# Substitutions in a minibinder directed at a Dehalococcoides Mut7-C RNase domain-containing protein

Target, a Mut7-C RNase domain-containing protein from Dehalococcoides (possibly one domain of it): MFAASESPRFLVDQNVGKLAVYLRMLGFDARRFGSGPDKQLVSEALNEGRIILTRDHLLAERRLVKKGSLKVTLFKTEVAEDQLRQLLSDIVFSSFICPFSRCIECNYPLYPVMKDTLSERVPPYVYQNQTEFKECHHCGRIFWKGSHWQAMQELLRRVGVDNNTSC

Starting minibinder, 75 residues: MSALKFEIDKDEDGLIALFKRSDGEIVGAMWLDDAKDYGELFKLFKRVAEERGLEIEVPEEDKEIFEKFKKLAEQ

Predicted complex (target, then binder):
């Protein structure tokens, strides 16, 4: 098992799209596959070193998967929380959780930004009540530990993941 | 010291070349759907090796096939 070297990266099939948001909230590089045939999904995953996340059992039954060349995680449930629980039950993945580090909209890393520069870029209530802000340099969105952060922490507790890791 | 090799494998959608490092990590792949793709295989394999600073390794049993693909790429 080589999980100690690098965080896993995912290519998320359209049929599990909500899972991508959860994974990004937890700091994982989770790129959504656009439209196209499964053949293209396979080659993109191999070229980018990504694990395919899907509900399509035919992808999981490919010869390349059986040989260990292509990595596919198959979900039988459509409930994203159950999908996340399945994935994070493996220490290979749960050991790389790093919340508040990746843009949930565009999948790029987040960087700290000084509160003093944000008075007109966030709602006044947020500016007045939050102290830690990060910015996505790709899309310009500002993120903070608000109600979505609290919801994410509750989600981690429900799926049984120890939330004391730091990145 | 690290080397890059390729294997041609079969999958449900046809033949695919897998570009592998010595530790087994796949760093590139190319479907081989027709004769033109074999010519492009050598070019892509070399590019991937160059971009990563890897030497090209061709197993003895594949050298004849590799040289055939190389000639096709040089047309």
């Amino acid at each position: 098992m080589f999980a100690a070297s690098e965080s896993p990266r995912f290519l998320v099939d359209q049929n599990v799209g909500k899972l991508a948001v959860y994974l990004r909230m937890l700091g994982f590089d989770a790129r959504r596959f656009g439209s196209g045939p499964d053949k293209q999904l396979v080659s993109e995953a191999l070229n980018e070193g990504r694990i395919i996340l899907t509900r399509d059992h035919l992808l999981a039954e490919r010869r390349l998967v059986k040989k260990g060349s292509l990595k596919v995680t198959l979900f039988k449930t459509e409930v994203a929380e159950d999908q996340l629980r399945q994935l994070l039950s493996d220490i290979v993945f749960s050991s790389f959780i790093c919340p508040f580090s990746r843009c949930i909209e565009c999948n790029y890393p987040l960087y700290p930004v000084m509160k003093d520069t944000l008075s007109e870029r966030v709602p006044p209530y947020v500016y007045q009540n939050q102290t830690e802000f990060k910015e996505c340099h790709h899309c310009g969105r500002i993120f903070w530990k608000g109600s979505h952060w609290q919801a994410m922490q509750e989600l981690l507790r429900r799926v049984g993941v120890d939330n004391n890791t730091s990145c | 010291m690290s080397a890059l090799k390729f294997e041609i494998d079969k999958d449900e959608d046809g033949l695919i070349a897998l570009f592998k490092r010595s530790d087994g990590e796949i760093v590139g792949a190319m479907w081989l759907d027709d004769a033109k793709d074999y010519g492009e295989l050598f070019k892509l394999f070399k590019r991937v090796a160059e971009e990563r600073g890897l030497e090209i390794e061709v197993p003895e049993e594949d050298k004849e096939i590799f040289e055939k693909f190389k000639k096709l790429a040089e047309q």

The site comprised a helical stretch of the target bearing Lys39, Val42, Leu46 and Asn47, and a nearby segment bearing Arg62, Arg63, Leu64, Lys67 and Ser69. The starting binder met it with three strands and their adjoining loops. All structures and binding outcomes described here were computed, and none was measured. Each round modified the incumbent, meaning the best design up to that point, and was judged against it.

## The acidic loop and the third strand

Round 1 introduced D11A+L18V+K20V+V27R, and binding was expected to decrease sharply relative to the starting design. Binder Asp11, in an acidic loop, had formed a salt bridge with target Arg62, hydrogen-bonded to the backbone of Arg63 and Leu64, and rested against Leu64. The other replaced residues, on the second and third strands, had only grazed the target. Alanine cannot supply those polar interactions, making D11A a plausible cause, but the variant could not be placed reliably and no substitution was isolated.

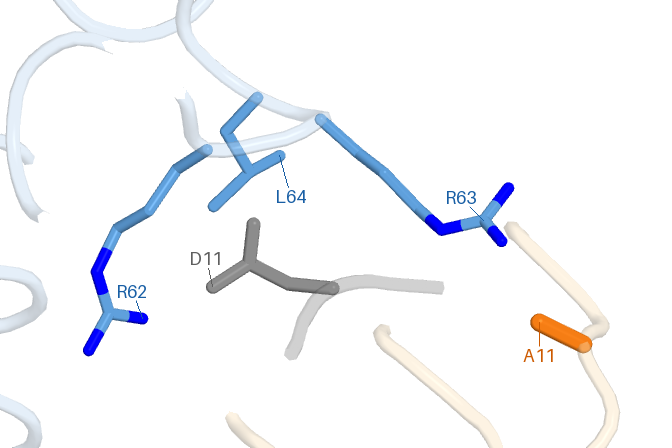
D11A, with the variant overlaid on the earlier pose, beside target Arg62, Arg63 and Leu64 (old side chain gray, new orange, target residues blue). These views use one predicted model apiece and draw its polar contacts as dashes; the description keeps to bonds found in a majority of the models.

In round 2, I26V did essentially nothing to predicted binding. Valine at this binder loop position lay against target Leu46 and Ser69, just as isoleucine had, so the extra carbon appeared unnecessary. The starting design remained the incumbent.

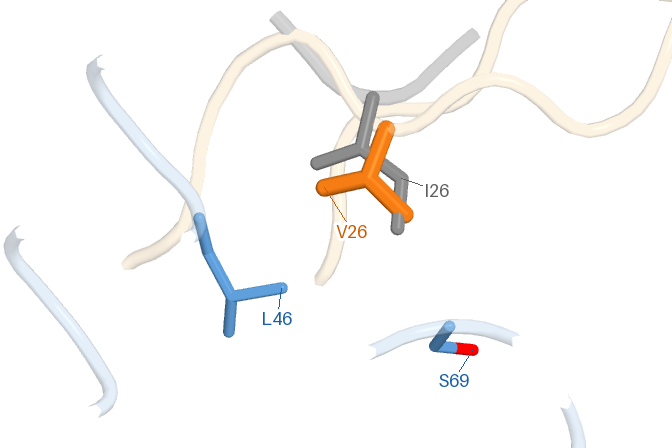
I26V with target Leu46 and Ser69.

Carrying I26V+V27L+W31F+P59A in round 3, the design was predicted to be a stronger binder, and it became the incumbent. On the binder's third strand, Trp31 had contacted target Lys39 and Val42 and hydrogen-bonded to the Lys39 backbone. Phe31 gave up that bond but extended the packing to Ser43. Binder Val26 behaved as before, Leu27 brushed target Leu46 and Asn47, and position 59 made no lasting contact. Elsewhere, binder Lys20 gained a hydrogen bond to target Ser69, while Asp11 lost its bonds to the target backbone. The smaller ring may have fitted the helix better, but the gain could be assigned only to the set.

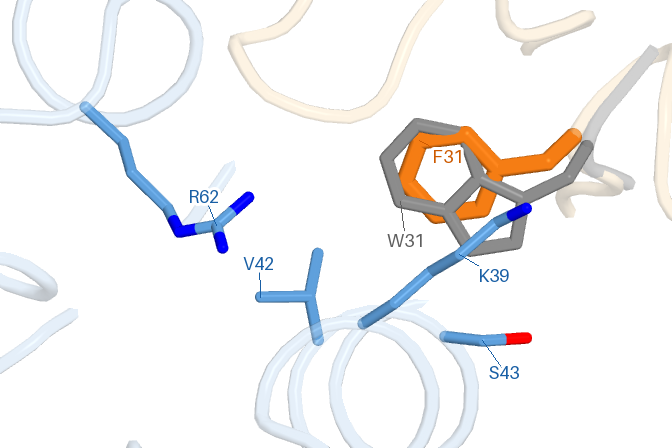
W31F with target Lys39, Val42, Ser43 and Arg62.

Round 4 set F31D against the new incumbent, and the variant was modelled to bind far more weakly. Binder Asp31 still touched target Lys39 but no longer reached Val42 or Ser43. A negative charge near the lysine evidently did not replace a broad nonpolar ring covering the helix.

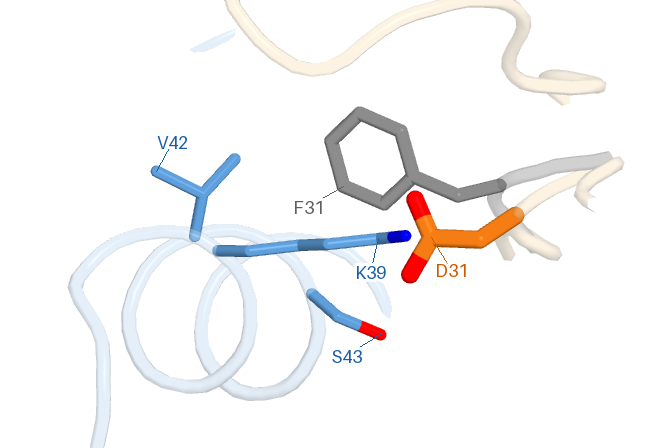
F31D with target Lys39, Val42 and Ser43.

In round 5, K20R+A29E+F31M+D34G was predicted to strongly disfavor complex formation. The set altered binder Lys20, which had bonded to target Ser69, Phe31 on the target helix, and Asp34, which had paired with target Lys39. It also replaced third-strand Ala29, whose methyl group sat against target Leu46 while its backbone hydrogen-bonded to Asn47. A charge beside Leu46 and the loss of the ring were both plausible liabilities, although no dependable complex emerged to distinguish them.

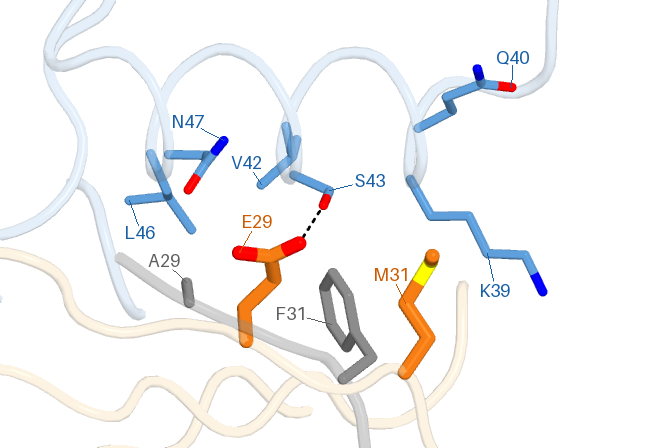
F31M and A29E with target Lys39, Gln40, Val42, Ser43, Leu46 and Asn47.

## Around target Lys39 and Leu46

With D34Y in round 6, binding was expected to stay level, and the incumbent was retained. Tyrosine at this binder loop position lay against target Lys39 in place of the aspartate's salt bridge, and the backbone of binder Asp13 gained a hydrogen bond to the same lysine. Either the new contacts compensated or the salt bridge had contributed little.

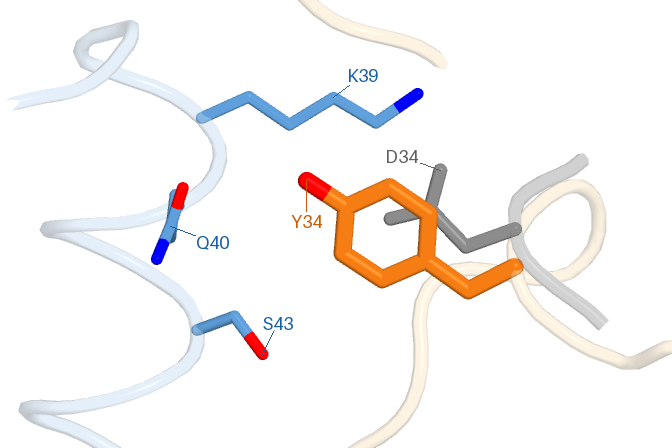
D34Y with target Lys39, Gln40 and Ser43.

In round 7, D13W+V26L+G28S+F31W greatly reduced predicted binding. In the acidic loop, binder Trp13 spread over target Asp38, Lys39, Val42 and Arg62, but forfeited the aspartate's salt bridge to Arg62. Binder Leu26 touched target Leu46 but not Ser69, Ser28 added a hydrogen bond to target Asn47, and Trp31 resumed the contacts it had made in the starting design. The added contacts did not rescue the set. The lost charge pair may have mattered, though its effect could not be separated from the others.

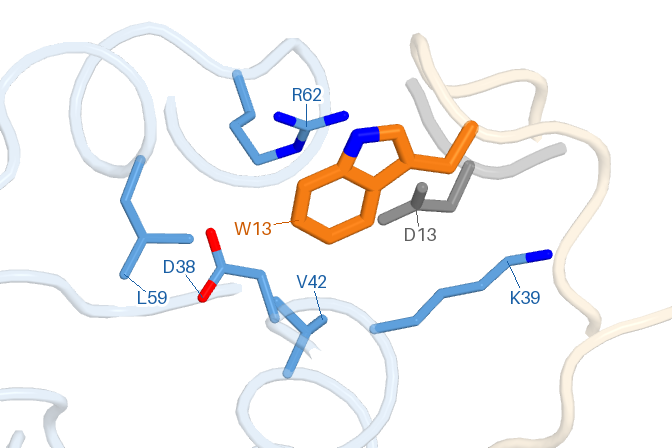
D13W with target Asp38, Lys39, Val42, Leu59 and Arg62.

Carrying A29F in round 8, the design was predicted to be a much weaker binder. The ring contacted target Ser43, Leu46 and Asn47, but the backbone hydrogen bond from binder position 29 to Asn47 disappeared, and binder Phe31 lost touch with target Val42. The bulky side chain probably held the strand away from a helix that alanine had let it approach closely.

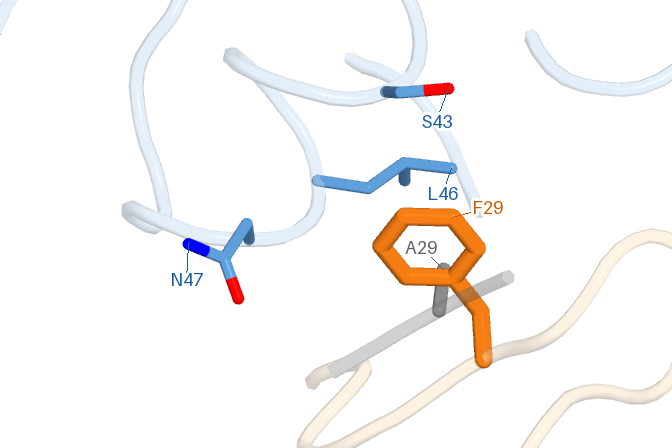
A29F with target Ser43, Leu46 and Asn47.

Round 9 compared V26E with the incumbent, and the variant was computed to bind far more weakly. Binder Glu26 hydrogen-bonded to target Ser69 but abandoned Leu46, and binder Lys20 lost its own bond to Ser69. Since isoleucine and valine had been interchangeable here, the position appeared to need nonpolar contact with the leucine, which a carboxylate served poorly.

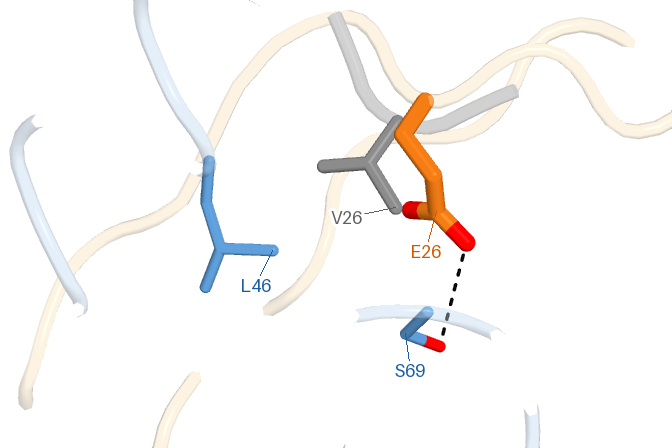
V26E with target Leu46 and Ser69.

In round 10, D34N seemed to leave modelled complex formation unaffected, and it was not carried forward. Binder Asn34 lost the salt bridge to target Lys39 and made no persistent contact in its place. Together with the tyrosine result, this suggested that the charge pair was dispensable.

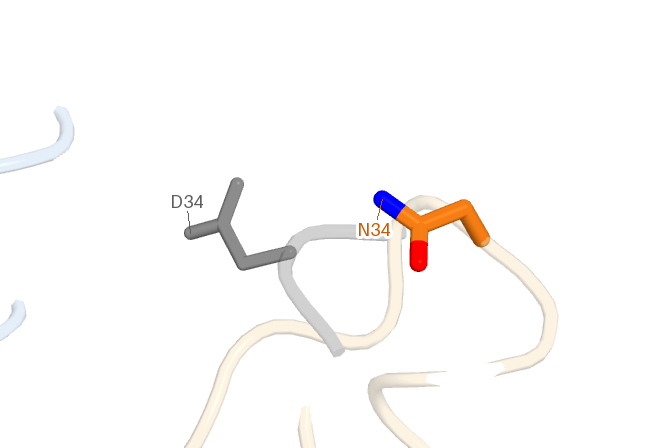
D34N, with the old binder overlaid on the new pose and no target residue near enough to be drawn.

## The second strand and second helix

Once D13V+I16P+L18I+E25D was introduced in round 11, binding was expected to fall steeply. Binder Val13 only skimmed target Arg62, and the shorter Asp25 no longer made the salt bridge that Glu25 had formed with target Lys71. On the second strand, Pro16 and Ile18 both contacted target Leu64, although proline lacks the backbone amide hydrogen used in strand pairing. The acidic residues also changed partners, with binder Asp11 releasing target Arg62, Glu12 taking it up, and Asp9 pairing with target Arg63. Lost charge pairs, a distorted strand or both could have been responsible.

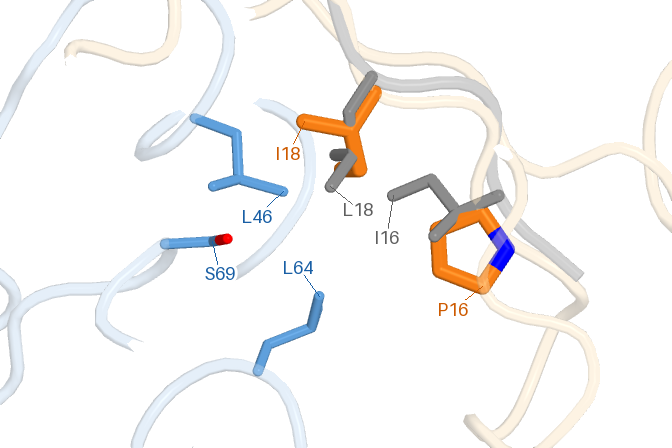
L18I and I16P with target Leu46, Leu64 and Ser69.

In round 12, E67L improved predicted binding, and the variant became the incumbent. Binder position 67, in the second helix, had no sustained contact with the target as either glutamate or leucine. The one accompanying change was the loss of the hydrogen bond from binder Lys20 to target Ser69, so the contacts did not explain the gain. An indirect effect on the binder's fold was possible but unproven.

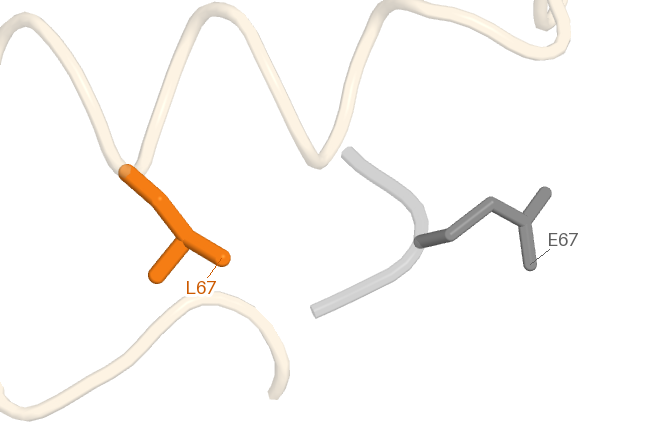
E67L, with the old binder overlaid on the new pose and no target residue near enough to be drawn.

## Contacts with the target's lysines and arginines

Carrying F31I in round 13, the design was predicted to be a far weaker binder than the incumbent. Binder Ile31 contacted target Lys39, Gln40 and Ser43, but the binder shifted on the site. Its first-strand Asp9 left target Lys67 for Arg62, Asp11 came away from target Leu64, and Glu7 and Ile8 formed new hydrogen bonds to target Ser69 and Arg63, respectively. Hydrophobicity alone therefore seemed insufficient at position 31, where a flat ring may seat the binder in a way that a branched side chain cannot.

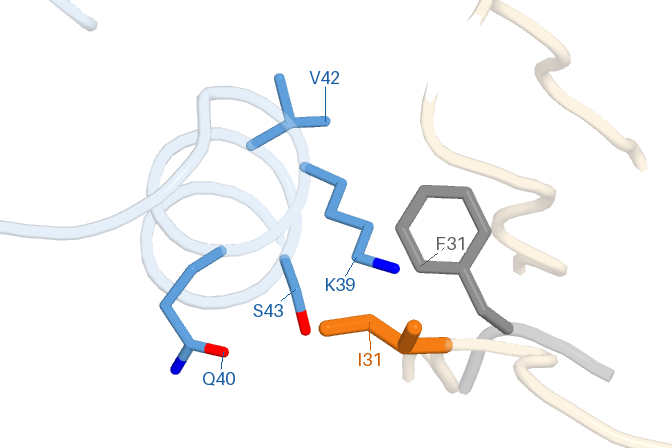
F31I with target Lys39, Gln40, Val42 and Ser43.

Round 14 introduced D11A+I16A+F31K+D33E, and the variant was expected to bind much more weakly. The set removed binder Asp11's salt bridge with target Arg62, trimmed Ile16 where it had met target Leu64, and replaced the Phe31 ring with a positive charge near target Lys39. Binder Asp33 had been only in slight contact with that lysine. No credible placement was obtained, and the loss could not be apportioned.

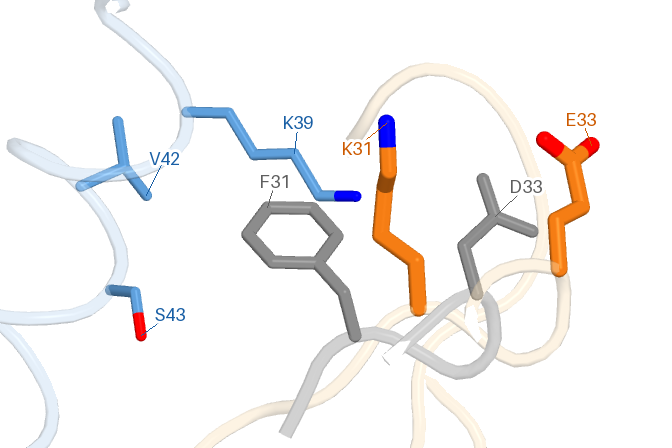
F31K and D33E, with the variant overlaid on the earlier pose, beside target Lys39, Val42 and Ser43.

In round 15, D13Q was predicted to strongly disfavor complex formation. Binder Gln13 lay against target Lys39 and Arg62 and hydrogen-bonded to both, but as a neutral residue it could not keep the salt bridge to Arg62. New polar contacts from binder Asp9, Lys10 and Lys20 did not make up the difference. This single substitution pointed to a need for the short, negatively charged side chain, consistent with the sets containing tryptophan or valine here.

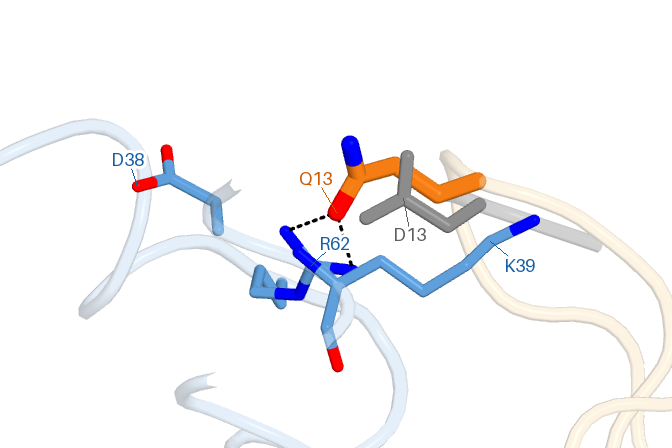
D13Q with target Asp38, Lys39 and Arg62.

With E25R in round 16, binding was expected to decrease, though less severely. The charge reversal in this binder loop exchanged a salt bridge with target Lys71 for one with target Glu6, and binder Lys20 regained its bond to target Ser69. The new pair was apparently a poorer substitute, perhaps because it brought a positive charge near Lys71.

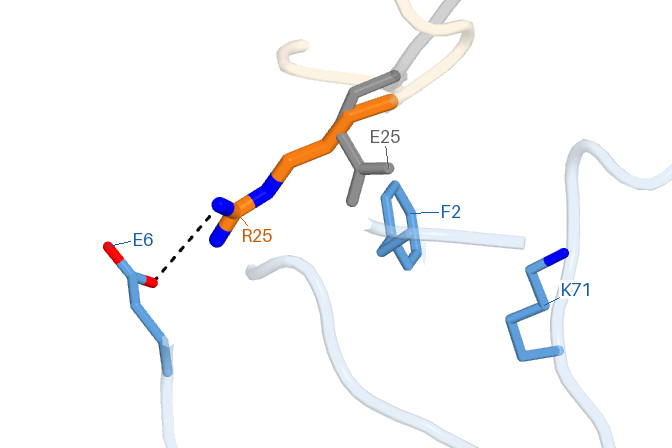
E25R with target Phe2, Glu6 and Lys71.

## The assembled interface

The best design overall came from round 12 and carried I26V+V27L+W31F+P59A+E67L. Its interface was modelled with confidence, and it was predicted to bind far better than the starting design.

Final sequence: MSALKFEIDKDEDGLIALFKRSDGEVLGAMFLDDAKDYGELFKLFKRVAEERGLEIEVAEEDKEIFLKFKKLAEQ

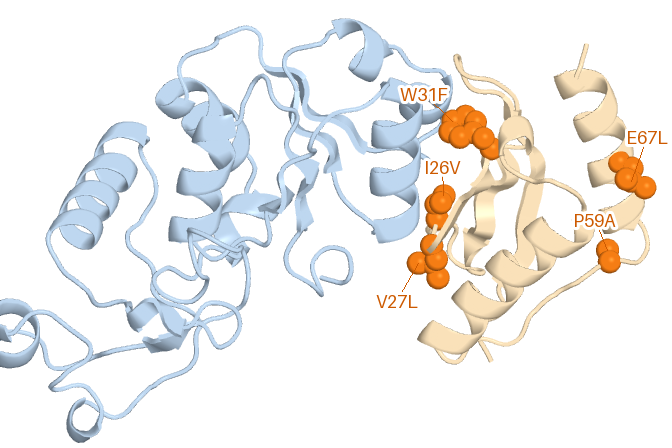
The whole final complex, with the target in pale blue, the binder in pale orange and side chains that differ from the start as orange spheres.

The predictions favored a binder that met the target's basic residues with carboxylates. Asp13, paired with target Arg62, had the clearest support, followed by Glu25, paired with target Lys71. Binder Asp9 at target Lys67, Asp11 at Arg62 and Ile16 at Leu64 also belonged to the interface, but none was tested alone. Position 34 tolerated aspartate, asparagine or tyrosine.

Along the target helix, the predictions favored an aromatic ring at binder position 31, with phenylalanine in the best design. They also favored a small residue at 29, permitting the backbone bond to target Asn47, and valine or isoleucine at 26 against target Leu46. Away from the interface, leucine was preferred to glutamate at binder position 67. The changes to avoid were bulk at 29, aspartate or isoleucine at 31, a carboxylate at 26, neutralization of 13 and charge reversal at 25, even where they brought new contacts.